# Side-chain replacements in a minibinder against Thermus thioredoxin

This site on Thermus thioredoxin posed a mixed chemical problem: aromatic rings and prolines lay among polar and charged side chains. A binder had to cover the nonpolar surface while leaving the polar groups with water or suitable partners.

Target sequence: MYVYRVLQAALLSLLALAWAQADFGRWYPYSEALALGERWGRMVVVYFHSPACPYCDQMNTFVLSDPRVEALLRERYVVASVNTYTPEGQALARRYRVPGTPTFVFLALRKGAWEEVGRIFGSRPRTEFLAELQKMCAKGGACE

Starting binder, 68 residues: SDAEVVELFREYFRRNPEHARVIGLDDDADEQLARATRGQLETLLRLANSPEAGQFFDRPFLRELAAR

Here is the predicted structure of the unmutated complex.
Amino acid sequence: MYVYRVLQAALLSLLALAWAQADFGRWYPYSEALALGERWGRMVVVYFHSPACPYCDQMNTFVLSDPRVEALLRERYVVASVNTYTPEGQALARRYRVPGTPTFVFLALRKGAWEEVGRIFGSRPRTEFLAELQKMCAKGGACE
Amino acid sequence: SDAEVVELFREYFRRNPEHARVIGLDDDADEQLARATRGQLETLLRLANSPEAGQFFDRPFLRELAAR
């Protein structure tokens, strides 16, 4: 009986850790983000960033960390984090014709294919970025 | 000190609210920076020391900050 209860508690703890990781790690690798977007029925926003990018620092610190922005991203999107200083990130940047960082490419799943419904090149103030997220979500048909 | 540097940024954004908006601090910049995290201060300093510093801050402020 004790072994069964210990196994039950361990399973519940693993499930809690998985949920905590999902909430904490809102940003995913590109291919995983697409898979989760399909599974959860959400849009994907592909965030192209780089380490030597002051505008990315500004976005990460003052815009993407805003609770209203985080909530909308968590609820309506899956964020694919693409570091353009990696070989995969460079290949994705070429594929999407990304001119620089930060760039946000918004994807909606339509007829079994991920289609770009819009993009943001460059940084945005907090209020403007929130409005863009709402607009893109409406264009993708994922917001009501 | 960190408090003195934070106050320099607070004074700058009070004088230049358009720069506060661009950086993402909107209308509540002064209140937010009164409780600035270490990460926020570090980012402000990185922006001020970047090649793009002039897009976030004016030249006199950058000179004042560098003197510290």
């Amino acid at each position: 009986m004790y072994v069964y209860r210990v196994l039950q508690a361990a399973l519940l703890s693993l499930l809690a850790l998985a949920w905590a990781q999902a909430d904490f790690g809102r940003w995913y690798p590109y291919s995983e983000a697409l898979a989760l977007g399909e599974r959860w029925g959400r849009m994907v926003v592909v965030y192209f960033h780089s380490p030597a990018c002051p505008y990315c620092d500004q976005m990460n610190t003052f815009v993407l960390s805003d609770p209203r922005v985080e909530a909308l991203l968590r609820e309506r999107y899956v964020v694919a984090s693409v570091n353009t200083y990696t070989p995969e990130g460079q290949a994705l940047a070429r594929r999407y014709r990304v001119p620089g960082t930060p760039t946000f490419v918004f994807l909606a799943l339509r007829k079994g294919a991920w289609e770009e419904v819009g993009r943001i090149f460059g940084s945005r103030p907090r209020t403007e970025f929130l409005a863009e997220l709402q607009k893109m979500c409406a264009k993708g048909g994922a917001c009501e | 000190s960190d408090a003195e540097v934070v106050e320099l940024f607070r004074e700058y954004f009070r004088r230049n609210p358009e720069h506060a908006r661009v950086i993402g601090l909107d209308d509540d910049a002064d209140e937010q920076l009164a409780r600035a995290t270490r990460g926020q201060l570090e980012t402000l300093l990185r922006l001020a020391n970047s090649p793009e510093a002039g897009q976030f801050f004016d030249r006199p402020f950058l000179r004042e900050l560098a003197a510290r």

All structures and changes in binding described here were computational predictions, with none measured experimentally.

In the starting model, the binder's helix 4 lay across target P54, D57, T61 and F62. Helix 2 and the following loop reached target Q58, F62 and the stretch from P125 to E128. Each candidate was made from, and compared with, the best design so far, called the reference. Below, residues belong to the binder unless identified as the target's.

## A36L

A36L was predicted to improve binding and became the reference. Neither alanine nor leucine at this loop position made steady contact with the target, although D27 gained a salt bridge to target R68. The larger side chain may have acted indirectly, through the shape of the loop.

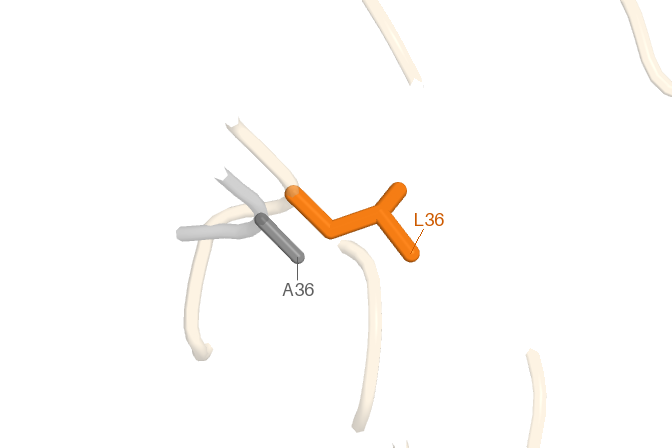
A36L, with no target residue near enough to draw; close-ups show old side chains in gray, new ones in orange and target residues in blue. These views use one predicted model apiece and draw its polar contacts as dashes; the discussion ignores those that don't recur across predictions.

## R21E/L25A

The R21E/L25A candidate was predicted to bind much more weakly. Charge reversal in helix 2 removed the salt bridge to target E128, although E21 still lay against target P125 and gained a backbone hydrogen bond with target Q58. In the loop, alanine lost leucine's contact with target F62. Either loss could have contributed.

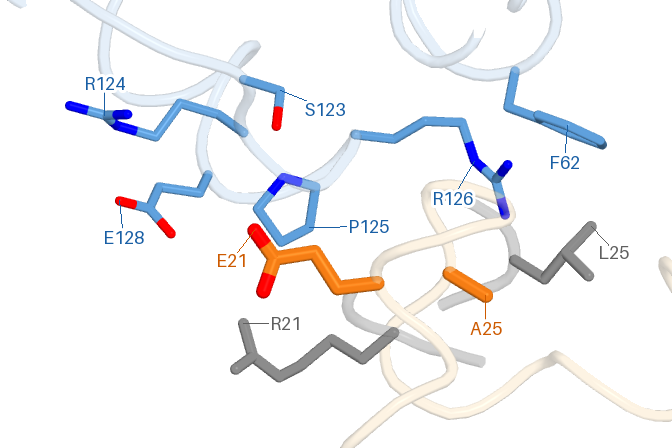
R21E/L25A with target F62 and residues including P125, R126 and E128.

## D26E/R46F

D26E/R46F was predicted to impair binding severely. Loop residue D26 had hydrogen-bonded to both the backbone and side chain of target T127; the longer glutamate kept only the backbone bond. In helix 4, F46 exchanged a salt bridge to target D57 for packing against target A52, P54 and D57. The bridge from D27 to target R68 also disappeared.

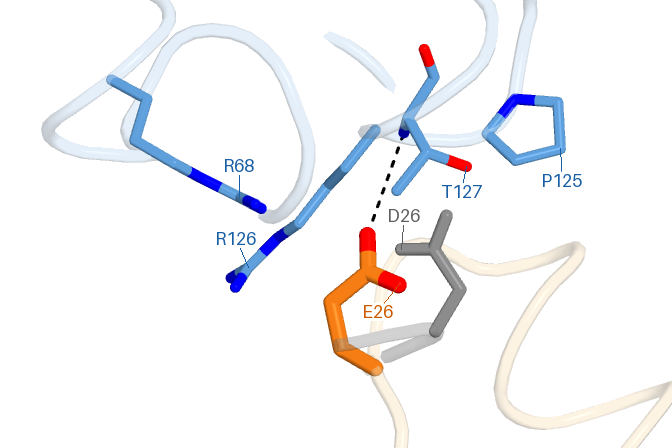
D26E with target R68, P125, R126 and T127.

## T43Y

With T43Y, the binder was predicted to bind far more weakly. T43 in helix 4 had nestled among target D57, T61 and F62, hydrogen-bonding to T61. The candidate could not be placed reliably, perhaps because tyrosine was too bulky for that space.

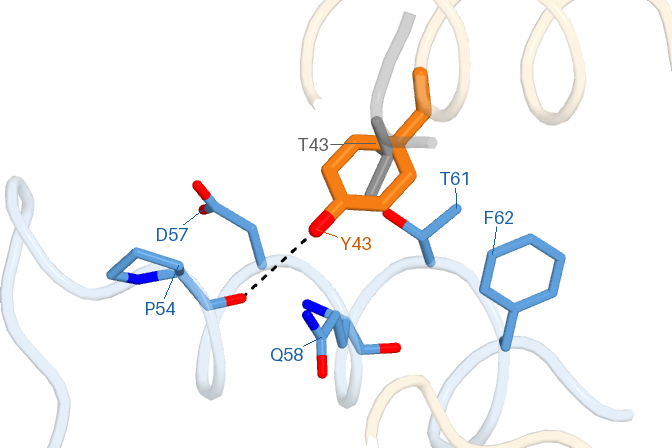
T43Y with target P54, D57, Q58, T61 and F62.

## L44E

L44E was predicted to impair binding greatly. The helix 4 leucine had rested against target F62, and with glutamate no dependable bound arrangement emerged. A likely reason was the cost of burying a carboxylate against a nonpolar ring.

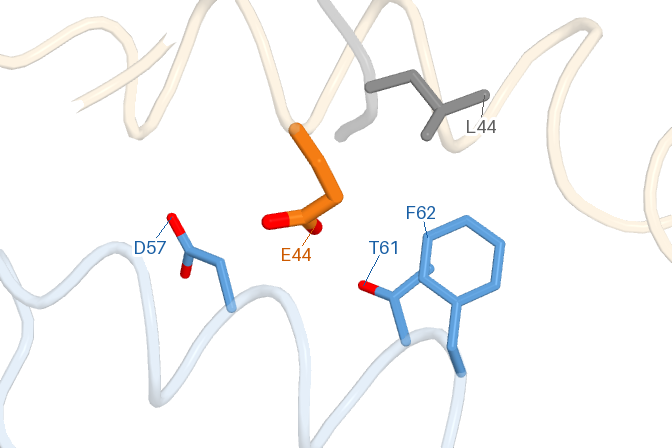
L44E laid onto the earlier design's pose, with target D57, T61 and F62.

## I23T/D26L

The I23T/D26L candidate was predicted to bind more weakly. I23 in helix 2 had contacted target F62 and made a backbone hydrogen bond with target Q58, whereas threonine only grazed Q58. L26 lay against target F62 instead of bonding to target T127, and R21 lost its contacts with target P125 and E128. The new packing apparently did not repay these losses.

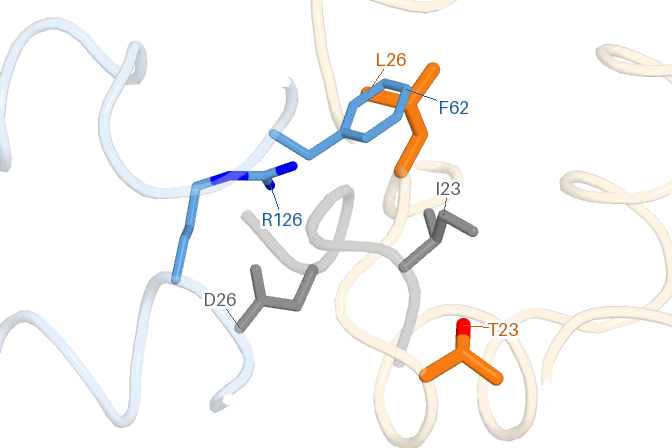
I23T/D26L with target F62 and R126, the old binder laid onto the new pose.

## D26F/Q55R

Together, D26F/Q55R were predicted to impair binding sharply. F26 touched target R126 and T127, but its ring could not replace aspartate's hydrogen bonds, and D27 lost its salt bridge. Loop residue R55 gained packing and a hydrogen bond with target Y55, which glutamine had only brushed, so the damage more plausibly arose around position 26.

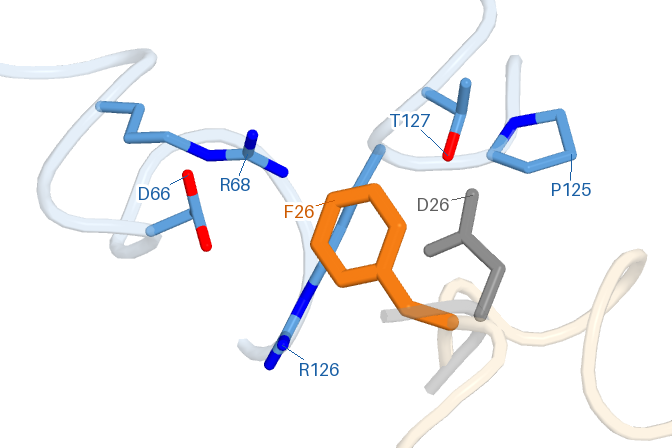
D26F with target D66, R68, P125, R126 and T127.

## R21A/Q40S

The binder carrying R21A/Q40S was predicted to bind far more weakly. A21 lost the salt bridge to target E128 and scarcely reached target P125. In helix 4, S40 kept glutamine's contact with target F62 but not with T61. Both side chains were shortened at once, so their effects could not be separated.

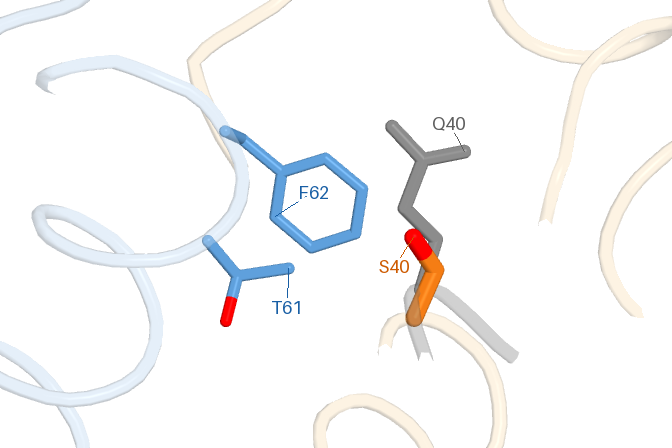
Q40S with target T61 and F62.

## R46F

On its own, R46F was predicted to impair binding. The ring lay against target D57 but offered no charge to pair with it. The penalty was smaller than for D26E/R46F, suggesting that D26E had added a cost in that pair.

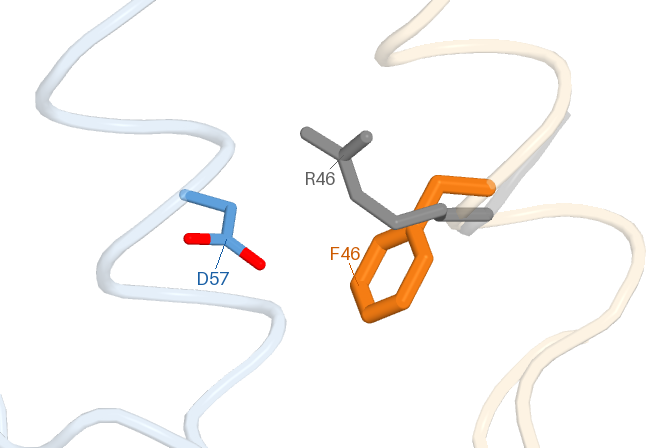
R46F with target D57.

## I23F

The I23F candidate was predicted to bind much more weakly. Phenylalanine touched target Q58 and F62, but the backbone hydrogen bond at position 23 was lost, as was the contact between L25 and target F62. The larger ring may have crowded this part of the interface.

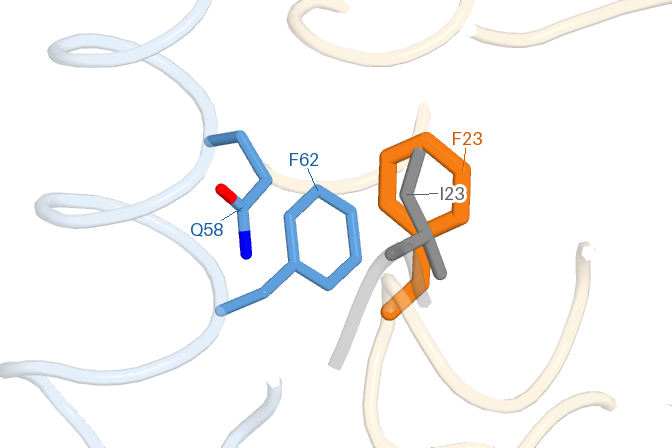
I23F with target Q58 and F62.

## I23V/F56M

I23V/F56M was predicted to impair binding heavily. Valine shortened a side chain that had met target F62, while methionine replaced a loop aromatic that had lain against target Y55 and Q58. The modelled complex was too uncertain to reveal new contacts or implicate either replacement.

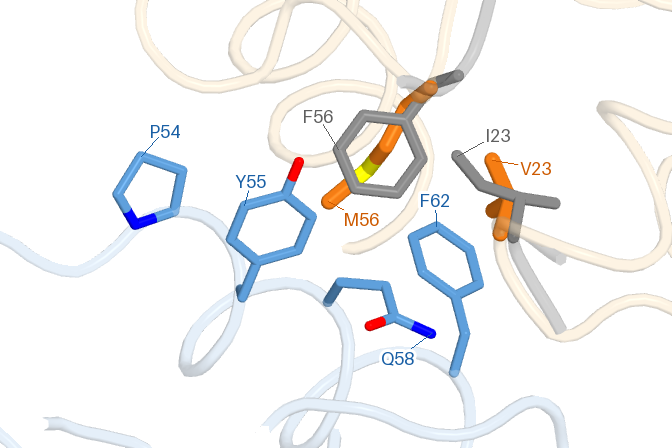
I23V/F56M with target P54, Y55, Q58 and F62.

## I23L

With I23L, the binder was predicted to bind more tightly, and this replacement joined A36L in the reference. Leucine preserved both the backbone hydrogen bond with target Q58 and the packing against target F62. V22 lost its bond to target Q58, but G24 now bonded backbone to backbone with target R126, and L25 and D26 gained contact with target R126 and P125, respectively. Similar loop shifts had accompanied R46F, so leucine's own shape may have mattered more.

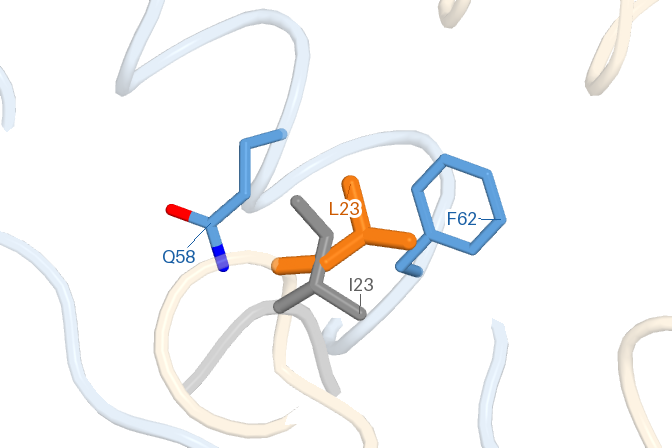
I23L with target Q58 and F62.

## L25P/S50K

L25P/S50K was predicted to impair binding severely. Of these loop residues, L25 had contacted target F62 and R126, while S50 only skimmed target P54. Proline could have distorted the backbone beside G24, but without a trustworthy structure, a role for lysine remained possible.

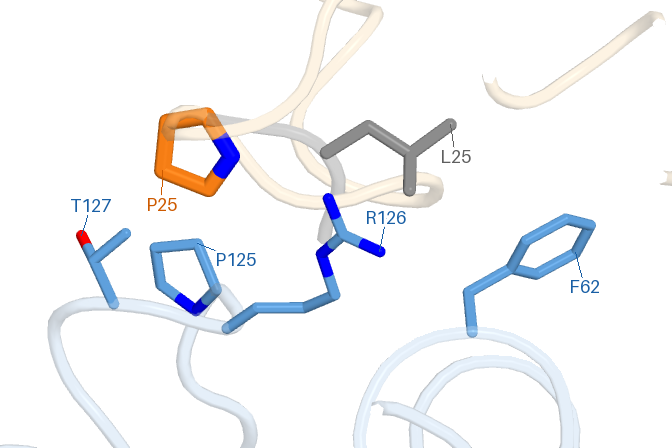
L25P laid onto the earlier design's pose, with target F62, P125, R126 and T127.

## Q55W

The Q55W candidate was predicted to bind more weakly. In the current reference, glutamine both touched and hydrogen-bonded to target Y55. Tryptophan kept only the packing, suggesting that the polar interaction was worth more than added aromatic surface.

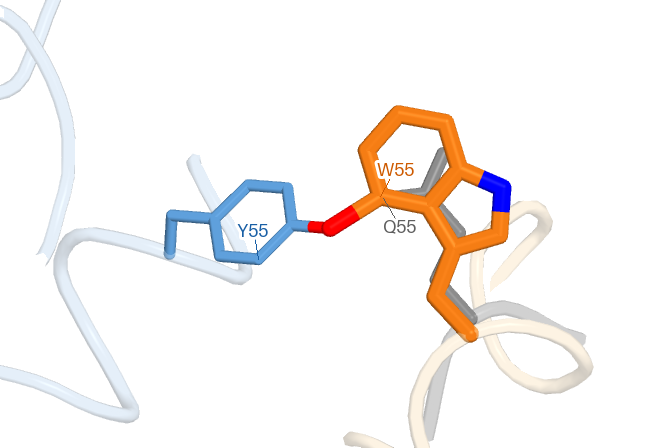
Q55W with target Y55.

## D26E/D27E

D26E/D27E was predicted to impair binding greatly. The hydrogen bonds to target T127 and the salt bridge to target R68 survived. However, R21 and residue 26 no longer lay against target P125, and target R126 lost its L25 contact and its backbone-to-backbone bond with G24. The longer acids may have reached their partners by displacing the loop.

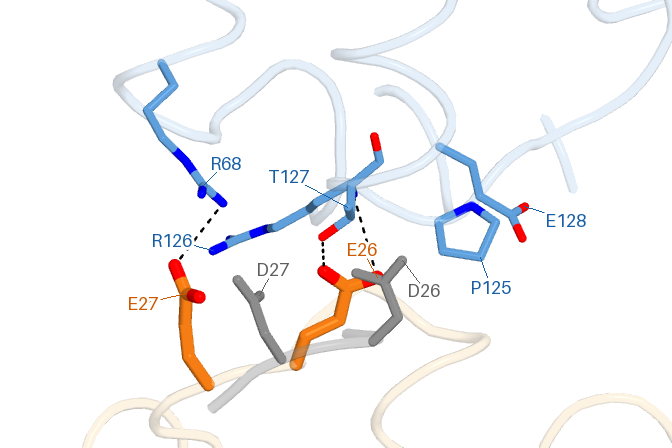
D26E/D27E with target R68, P125, R126, T127 and E128.

## R46H

The binder with R46H was predicted to bind more weakly. A hydrogen bond to target D57 replaced the salt bridge. Histidine, shorter and mostly uncharged at neutral pH, was probably a poorer partner for the carboxylate.

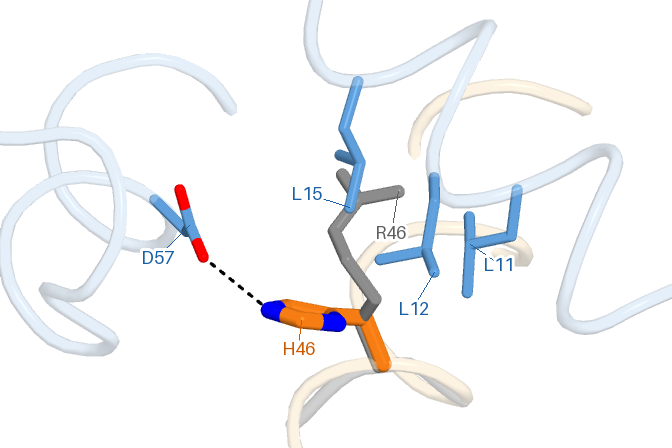
R46H with target L11, L12, L15 and D57, the old binder laid onto the new pose.

## R46Y

R46Y was predicted to impair binding strongly. Tyrosine hardly met target D57 and, like phenylalanine and histidine, forfeited the salt bridge. Having little contact in its place may explain the larger penalty.

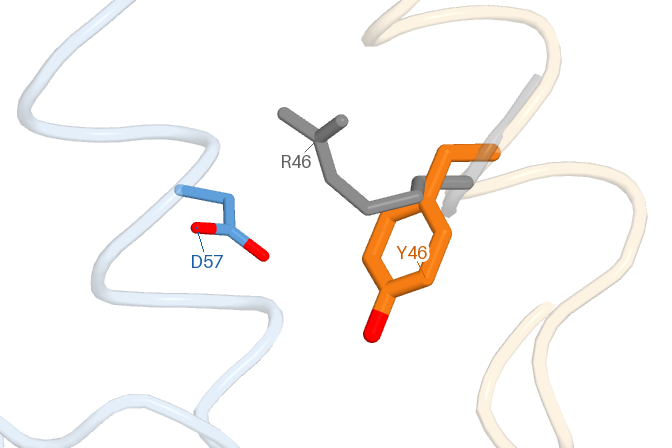
R46Y with target D57.

## Y12F/E52A

The Y12F/E52A candidate was predicted to bind more tightly, and both replacements entered the reference. Position 12 in helix 1 had no steady target contact before or after, and loop residue A52 lay against target P54 as glutamate had. The contacts did not explain the gain, and neither replacement was tested alone.

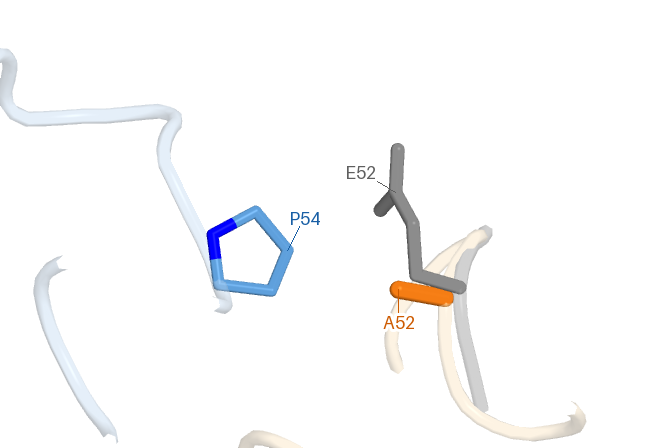
E52A with target P54.

## D26H/D27Q

D26H/D27Q was predicted to impair binding severely. H26 hydrogen-bonded to target D66 and R126 instead of T127, while Q27 lost the salt bridge to target R68 and all steady contact. Removing both carboxylates appeared to loosen the loop's hold on its original partners.

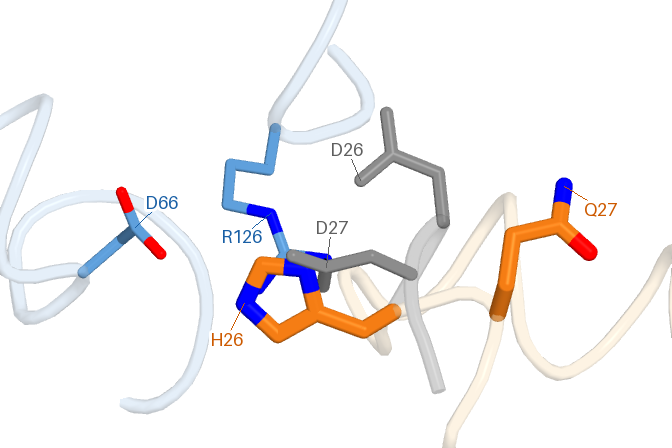
D26H/D27Q with target D66 and R126, the old binder laid onto the new pose.

## Y12F/I23L/A36L/E52A

The best design carried Y12F/I23L/A36L/E52A and was predicted to bind far more tightly than the starting binder.

Final sequence: SDAEVVELFREFFRRNPEHARVLGLDDDADEQLARLTRGQLETLLRLANSPAAGQFFDRPFLRELAAR

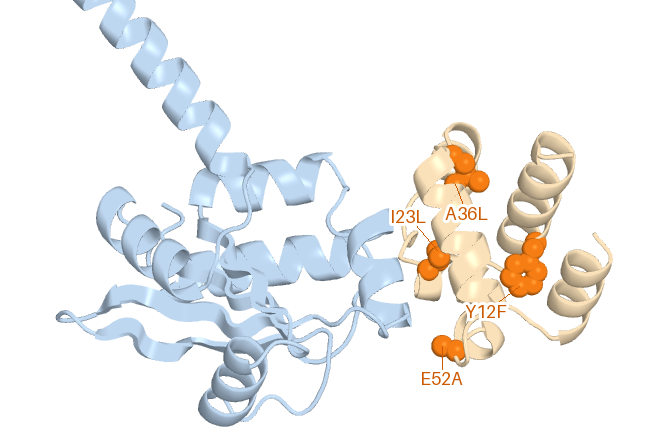
The final complex, with the target in pale blue, the binder in pale orange and side chains differing from the start as orange spheres.

The predictions favored closely fitting side chains around target F62: leucine at 23 and 44, and a small hydrogen-bonding threonine at 43. Q40, L47 and F56 extended the modelled packing over target T61, P54 and Y55, respectively, and glutamine at 55 added a hydrogen bond to target Y55.

Around this patch, they favored arginine at 46 for target D57 and at 21 for target E128. In the loop, they favored leucine at 25 against target R126 and short aspartates at 26 and 27 for target T127 and R68. The evidence for positions 21, 25, 26 and 27 came only from paired replacements.

The predictions argued against aromatic bulk at 23 or 43, a negative charge at 44, loss of the positive charge at 46, and lengthening or neutralizing the two loop aspartates.